# Fitting a nanobody to a VapC family toxin

How does a binder grip a surface built largely from helices? Most helical backbone groups are already hydrogen-bonded to one another, so a partner must work with the side chains and whatever backbone remains accessible. On this target, a VapC family toxin of a type II toxin-antitoxin system from a Solirubrobacterales bacterium, the site mixes small, hydrophobic and charged residues, with strands and loops alongside the helices.

Target sequence: MLCFDSSALIKCYREEEHSPWVREVMEGDPDWCGSALLATEGPIALASSVPEVDALQVADARISRDLGFFFLVAVDADCLFRAVDIGRDFRLRTLDAIHLAAARILPSECSFLTFDDRQREAAESLGLKVIAPPV

Starting nanobody (VHH): EVQLQESGGGLVQAGGSLRLSCAASGSLLFLKNMGWYRQAPGKQREVVAVIGFLGFAEYVDSVKGRFTISRDNAKNTVYLQMNSLKPEDTAVYYCNVELSPKRGDDEWGKGTLVTVSS

In silico complex, binder last:
Amino acid sequence: MLCFDSSALIKCYREEEHSPWVREVMEGDPDWCGSALLATEGPIALASSVPEVDALQVADARISRDLGFFFLVAVDADCLFRAVDIGRDFRLRTLDAIHLAAARILPSECSFLTFDDRQREAAESLGLKVIAPPV
Amino acid sequence: EVQLQESGGGLVQAGGSLRLSCAASGSLLFLKNMGWYRQAPGKQREVVAVIGFLGFAEYVDSVKGRFTISRDNAKNTVYLQMNSLKPEDTAVYYCNVELSPKRGDDEWGKGTLVTVSS
């Protein structure tokens, strides 16, 4: 299973550094997963960074369709309590901690895709496999 | 577990309208892609319309401008408004929830028959 944080996911829908690499990683694993937060953070991030209206409509359509195929972890009380511990132990921003809590709730082992160094270090300490871009 | 219940099928004269409903039950279904497919006698099942959680809809060309897919995420319900119906729209209409790409894991309703008479 390939588990996303929001910053990694949005690279598939706007062109930036590592976008082709993220798309290849995504194509190589048909089992996509993550926090239900992806459905909120993704479209918000695209709206703030894709300036052309027609391009944004295309990106929104693509992310909306792809998220429908994700195994999404609800941000419920269990997820939130786990995120408190993770966020305090590794000094993470609230949303970053929730993404890691979701990855730990998943029923199967997953590879966690992130571009954030602190989130990567936390994921490794939690025993998750981490997929990070080449230096 | 996902369960799908279609309603609203029936017999209608050409040029008429019908509205199909699909009530879905399951966790986080409002984030899933939902759609309508149809199967006419002697033909393969074909996509009619698909809608994502942001409301972006796609249609097969033969229904574009006549059919409108919509969803009420609070009720986990998807609708198909069918206007200007033609005899070639006669089919069993199936509600669908897409659960995974390329795995064939989709959930299907039992179908509702639409018959369009001349």

Numbering runs sequentially along each chain and follows no antibody scheme. All structures and binding outcomes here are computed predictions, not measurements.

In the starting design, the binder's CDR1 loop sets Leu28 and Leu31 against target Leu72, while its Lys32 and Asn33 hydrogen-bond to the target backbone. CDR2 lays Phe53, Leu54 and Phe56 across the helices. In CDR3, Glu98 and Pro101 rest on target Phe69, and Glu98 and Arg103 form salt bridges with target Arg65 and Asp31, respectively. Each edit is made on the best design so far, called the incumbent.

## Design 1: L54G

With L54G in CDR2, the nanobody is predicted to be a poorer binder than the incumbent. Binder Leu54 lies against target Pro43 and Ser64, and its backbone hydrogen-bonds to that serine. Glycine holds no lasting contact, and its neighbour Phe53 loses its packing against target Ser64 and Leu67. Removing the side chain probably both empties a space and loosens the loop. Leucine stays.

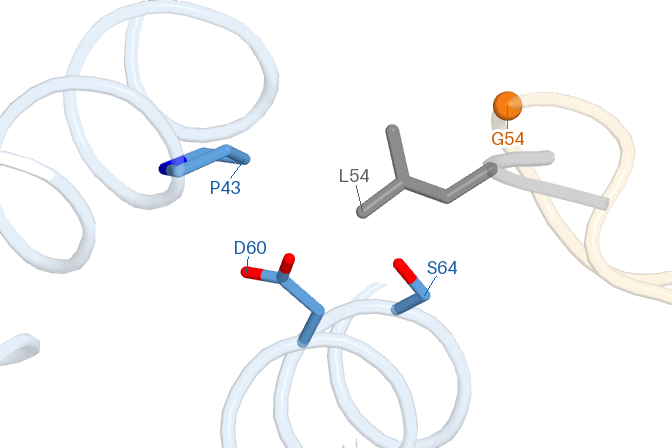
L54G beside target Pro43, Asp60 and Ser64, with the old residue in gray, the new one in orange and the target's residues in blue. Each close-up shows one of several predicted models, with close polar atoms joined by dashes; the text goes by what most predictions agree on, which may be fewer bonds.

## Design 2: L31I

L31I in CDR1 is modelled as favorable for binding the target. Binder Leu31 touches target Ala39 and Leu72; isoleucine keeps both and also reaches target Leu67. The two side chains are isomers, so the gain probably comes from shape, with a branch nearer the backbone fitting this nonpolar patch more closely. This design becomes the incumbent.

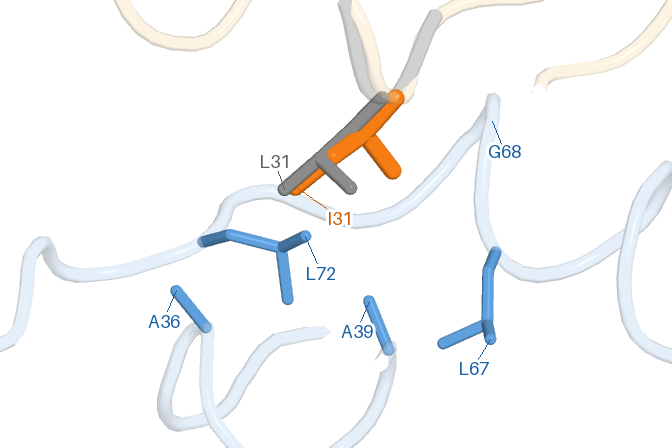
L31I among target Ala36, Ala39, Leu67, Gly68 and Leu72.

## Design 3: S100G

For S100G in CDR3, the computed verdict is destabilizing for binding. Binder residue 100 only grazes target Phe69, whether it is serine or glycine, so the contacts do not explain the loss. Glycine may make the loop more flexible and costlier to order. Serine is kept.

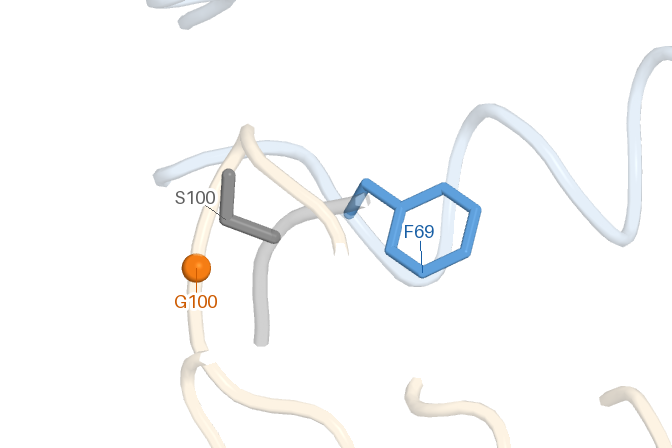
S100G near target Phe69.

## Design 4: G52A

For the G52A variant, the predicted affinity improves. Binder Gly52 in CDR2 scarcely meets target Ser64, whereas alanine sits against it. The added methyl group plausibly fills a small gap, and it may also restrain the backbone. Ala52 joins Ile31 in the incumbent.

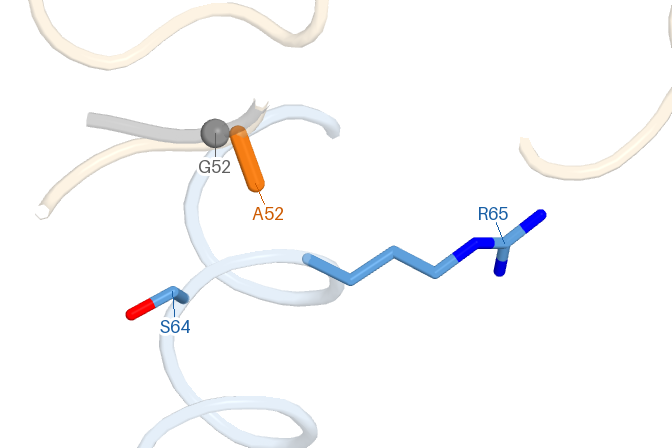
G52A beside target Ser64 and Arg65.

## Design 5: I31L

I31L is expected to give a poorer binder than the incumbent. The restored leucine still meets target Ala39 and Leu72 but gives up Leu67. Binder Leu54 gains a backbone hydrogen bond to target Ser64, apparently too little to compensate. The reversal supports the reading of design 2, and Ile31 stays.

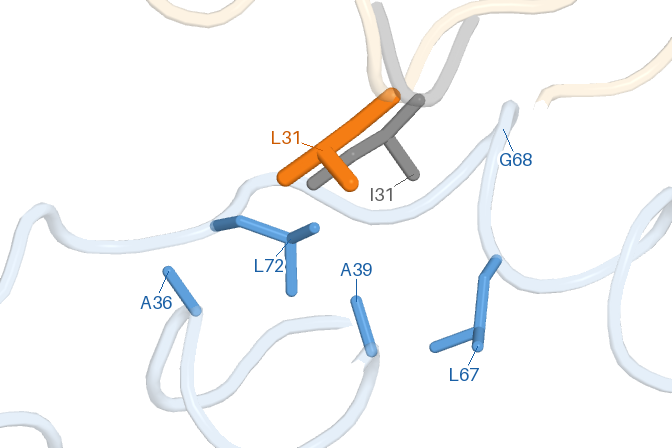
I31L among target Ala36, Ala39, Leu67, Gly68 and Leu72.

## Design 6: F53I

F53I is predicted to be unfavorable against this target. In the incumbent, binder Phe53 spans target Ala39 and Ser64. Isoleucine contacts the serine and adds a backbone hydrogen bond to it but loses the alanine, while binder Lys32 stops packing against target Gly68. The shorter side chain seems unable to cover the distance that the ring does. The edit is dropped.

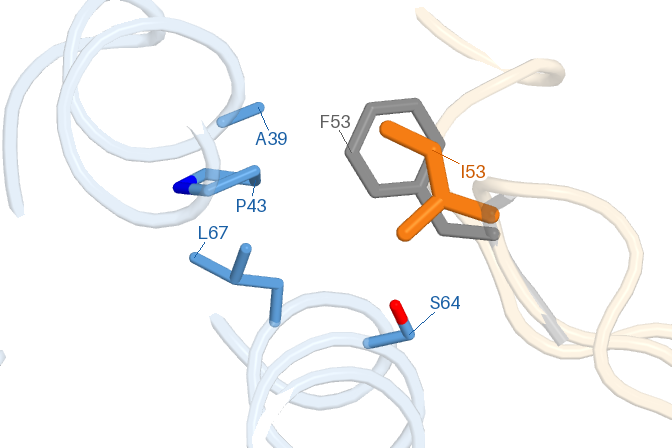
F53I with target Ala39, Pro43, Ser64 and Leu67.

## Design 7: I31S

The modelled verdict on I31S is that it destabilizes binding. Binder Ile31 lies against target Ala39, Leu67 and Leu72; with serine, this packing gives way to a backbone-to-backbone hydrogen bond with target Gly68. Binder Phe30 picks up target Ala39, but binder Phe53 no longer rests on target Ser64. A small polar residue appears to be a poor substitute for hydrophobic bulk here, and the incumbent stands.

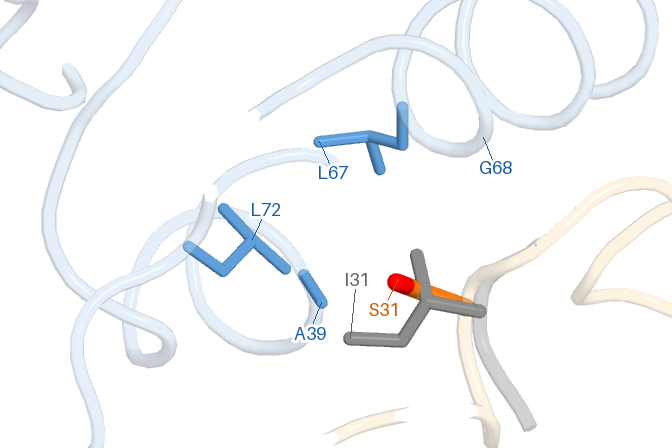
I31S with target Ala39, Leu67, Gly68 and Leu72.

## Design 8: F53Y

With F53Y, the computed affinity improves. Binder Tyr53 preserves the ring's contacts with target Ala39 and Ser64 and extends them to Leu67. Its hydroxyl hydrogen-bonds to the backbone of target Ala39, and its own backbone bonds to target Ser64. Bringing a hydroxyl into an interface usually pays only if it finds a partner to replace water, which is likely what happens here. Tyr53 is carried forward with Ile31 and Ala52.

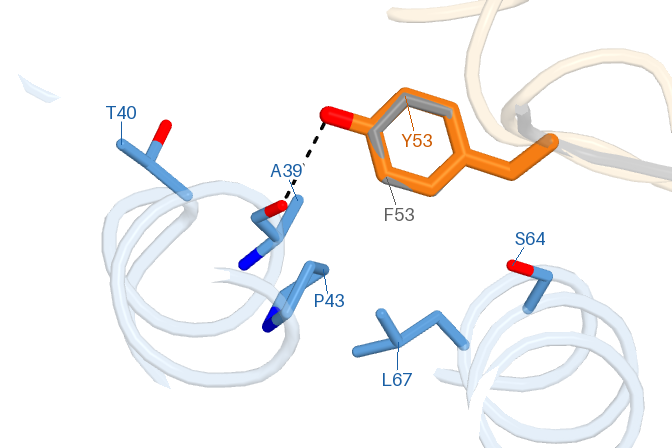
F53Y with target Ala39, Thr40, Pro43, Ser64 and Leu67.

## Design 9: K32N

K32N in CDR1 makes a predicted weaker binder than the incumbent. Binder Lys32 leans on target Gly68 and hydrogen-bonds to the target backbone at Gly68 and Phe70. Asparagine, probably too short for that reach, retains only the bond to Gly68. The binder also loses the packing of Leu28 on target Leu72, the backbone bond from Tyr53 to target Ser64, and the salt bridge from Glu98 to target Arg65. Lysine remains.

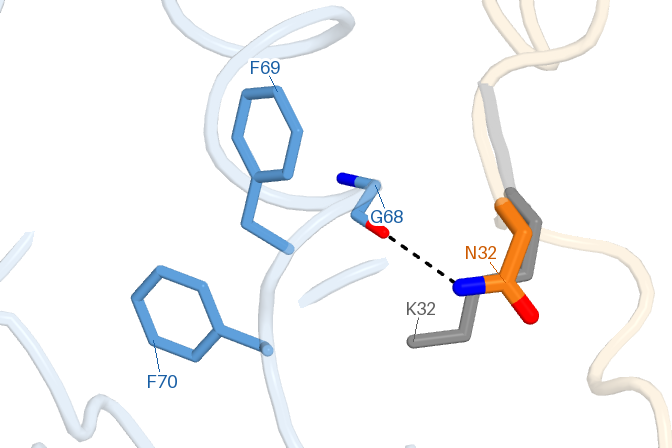
K32N beside target Gly68, Phe69 and Phe70.

## Design 10: F56M

F56M in CDR2 is computed to be strongly unfavorable for binding. Binder Phe56 covers target Asp60, Ala61 and Ser64. Methionine misses the serine, and binder Tyr53 loses its backbone bond to it. New contacts appear, from binder Leu28 to target Ala36 and Ala74 and from binder Leu54 to target Asp60, without rescuing the design. A flat, rigid ring may suit this helix face much better than a flexible chain. Phenylalanine is retained.

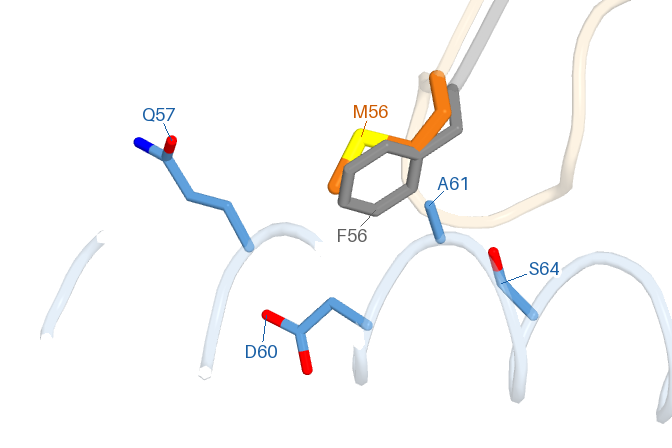
F56M with target Gln57, Asp60, Ala61 and Ser64.

## Design 11: Y53T

For Y53T, the predicted verdict is severely destabilizing for binding. Threonine keeps the packing and backbone bond at target Ser64, but loses tyrosine's contacts with target Ala39 and Leu67, including the hydroxyl's hydrogen bond. As with isoleucine, a short branched residue seems unable to bridge the helices. The incumbent keeps Tyr53.

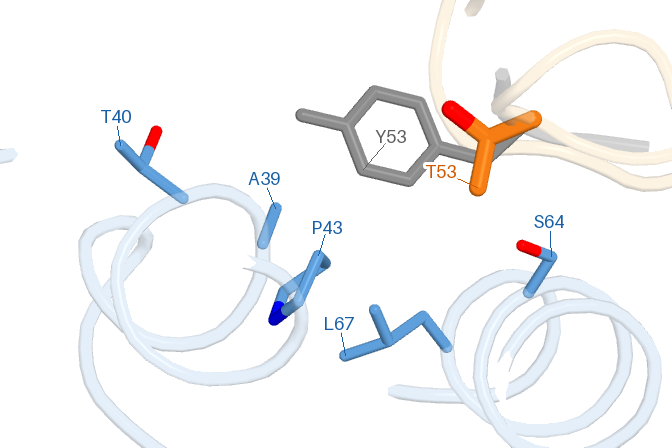
Y53T with target Ala39, Thr40, Pro43, Ser64 and Leu67.

## Design 12: K32F

For the K32F variant, the modelled affinity declines sharply. The phenyl ring cannot donate lysine's hydrogen bonds to target Gly68 and Phe70, and it merely brushes the glycine. Binder Ile31 loses target Leu67, and binder Tyr53 loses its backbone bond to target Ser64, although binder Leu54 gains contact there. Together with K32N, this suggests that the position needs both length and a donor tip. The edit is discarded.

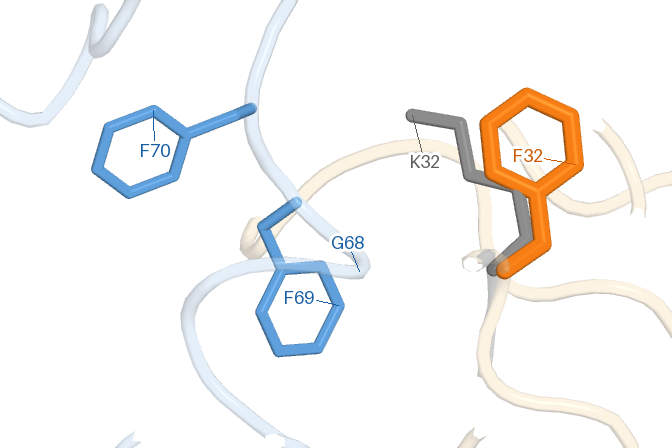
K32F beside target Gly68, Phe69 and Phe70.

## Design 13: L54F

L54F is predicted to yield a much poorer binder than the incumbent. Leucine and phenylalanine both rest on target Pro43, so the contacts leave this large loss unexplained. Since glycine also fared worse, the position may prefer a medium-sized aliphatic residue. Binder Leu54 stays.

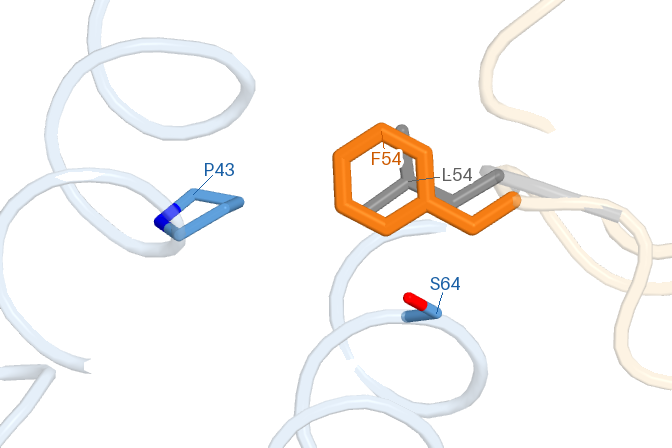
L54F near target Pro43 and Ser64.

## Design 14: I31L

Made now alongside binder Tyr53, I31L is again modelled as unfavorable. Leucine keeps target Ala39 and Leu72 and once more loses Leu67, while binder Tyr53 gives up its backbone bond to target Ser64. Added packing by binder Leu28 on target Ala74 and binder Leu54 on target Ser64 does not appear to offset this. Isoleucine, now preferred in three backgrounds, is kept.

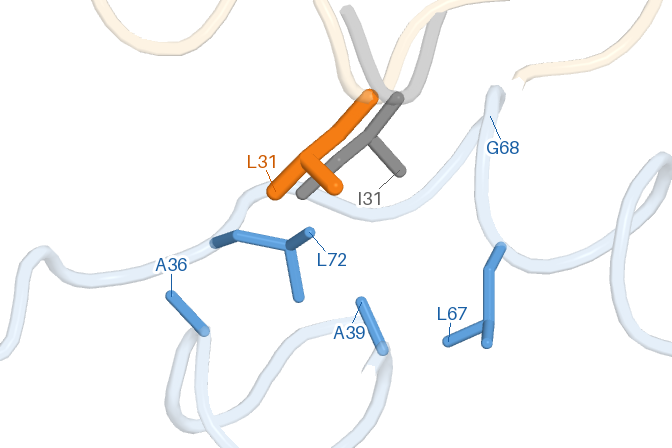
I31L with target Ala36, Ala39, Leu67, Gly68 and Leu72.

## Design 15: P101V

The computed verdict on P101V in CDR3 is strongly destabilizing for binding. Binder Pro101 sits against target Phe69, but the valine variant cannot be placed reliably on the target, so its contacts are unknown. Proline may both shape the loop and offer a good surface to the aromatic ring. The incumbent is unchanged.

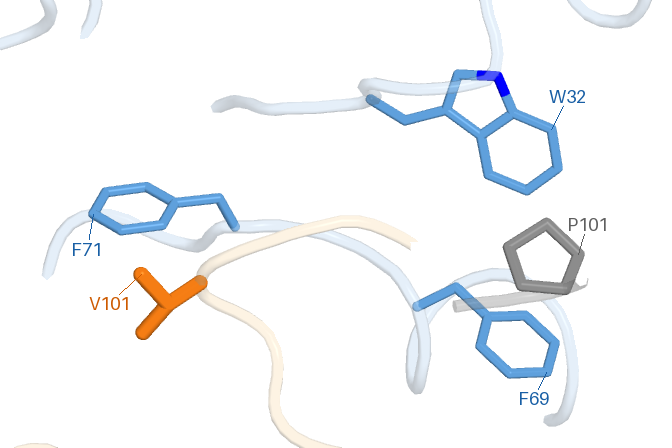
P101V laid onto the earlier design's pose, with target Trp32, Phe69 and Phe71.

## Design 16: L99M

With L99M in CDR3, the expected affinity holds about steady. Both side chains make only glancing contact with target Phe69, so exchanging one hydrophobic residue for another probably changes little at the interface. The edit is not carried forward.

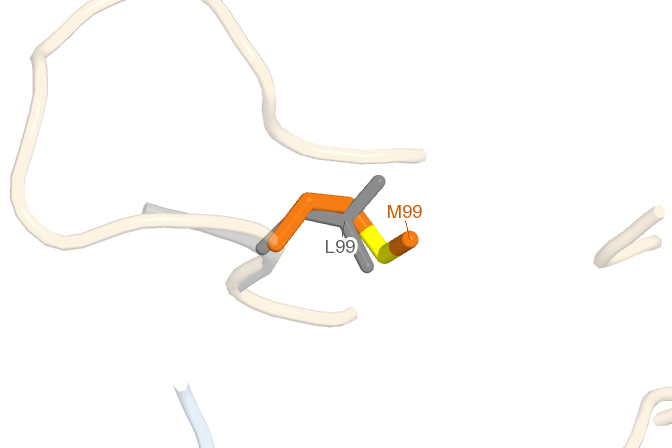
L99M, with no target residue near enough to be drawn.

## The design with L31I, G52A and F53Y

The best design overall is design 8. It is predicted to bind far better than the starting nanobody, and its interface is modelled with confidence.

Final sequence: EVQLQESGGGLVQAGGSLRLSCAASGSLLFIKNMGWYRQAPGKQREVVAVIAYLGFAEYVDSVKGRFTISRDNAKNTVYLQMNSLKPEDTAVYYCNVELSPKRGDDEWGKGTLVTVSS

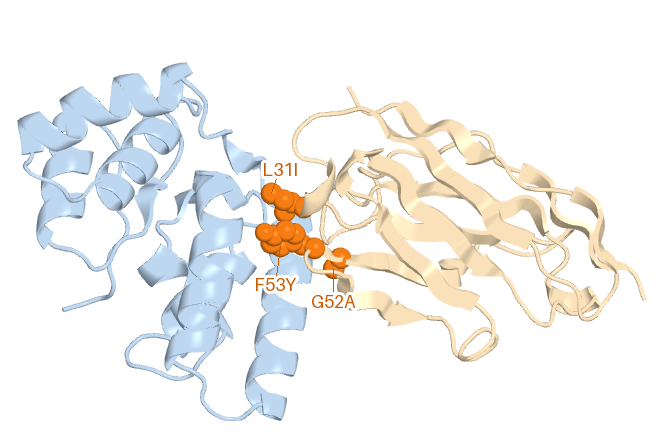
The whole final complex, with the target in pale blue, the binder in pale orange and the side chains from L31I, G52A and F53Y as orange spheres.

## What this target wants from a binder

The predictions favor close nonpolar packing combined with hydrogen bonds to the target's backbone. In CDR1, they favor isoleucine at position 31, fitted against target Ala39, Leu67 and Leu72, and lysine at 32, reaching the backbone of target Gly68 and Phe70.

In CDR2, they favor alanine at 52 against target Ser64, and tyrosine at 53, whose ring spans the helices while its hydroxyl bonds to target Ala39. Leucine suits position 54 beside target Pro43, and phenylalanine suits 56 over target Asp60, Ala61 and Ser64. In CDR3, proline is preferred at 101 against target Phe69. Binder Leu28, Asn33 and Glu98 also contact the target, though no edit tests them.

The predictions argue against glycine at binder positions 52, 54 and 100, leucine or serine at 31, a shorter or nonpolar side chain at 32, losing the ring at 53, 56 or 101, and adding one at 54. Hydrophobicity alone is a poor guide at this site, because side chains of similar character but different shape can fare very differently.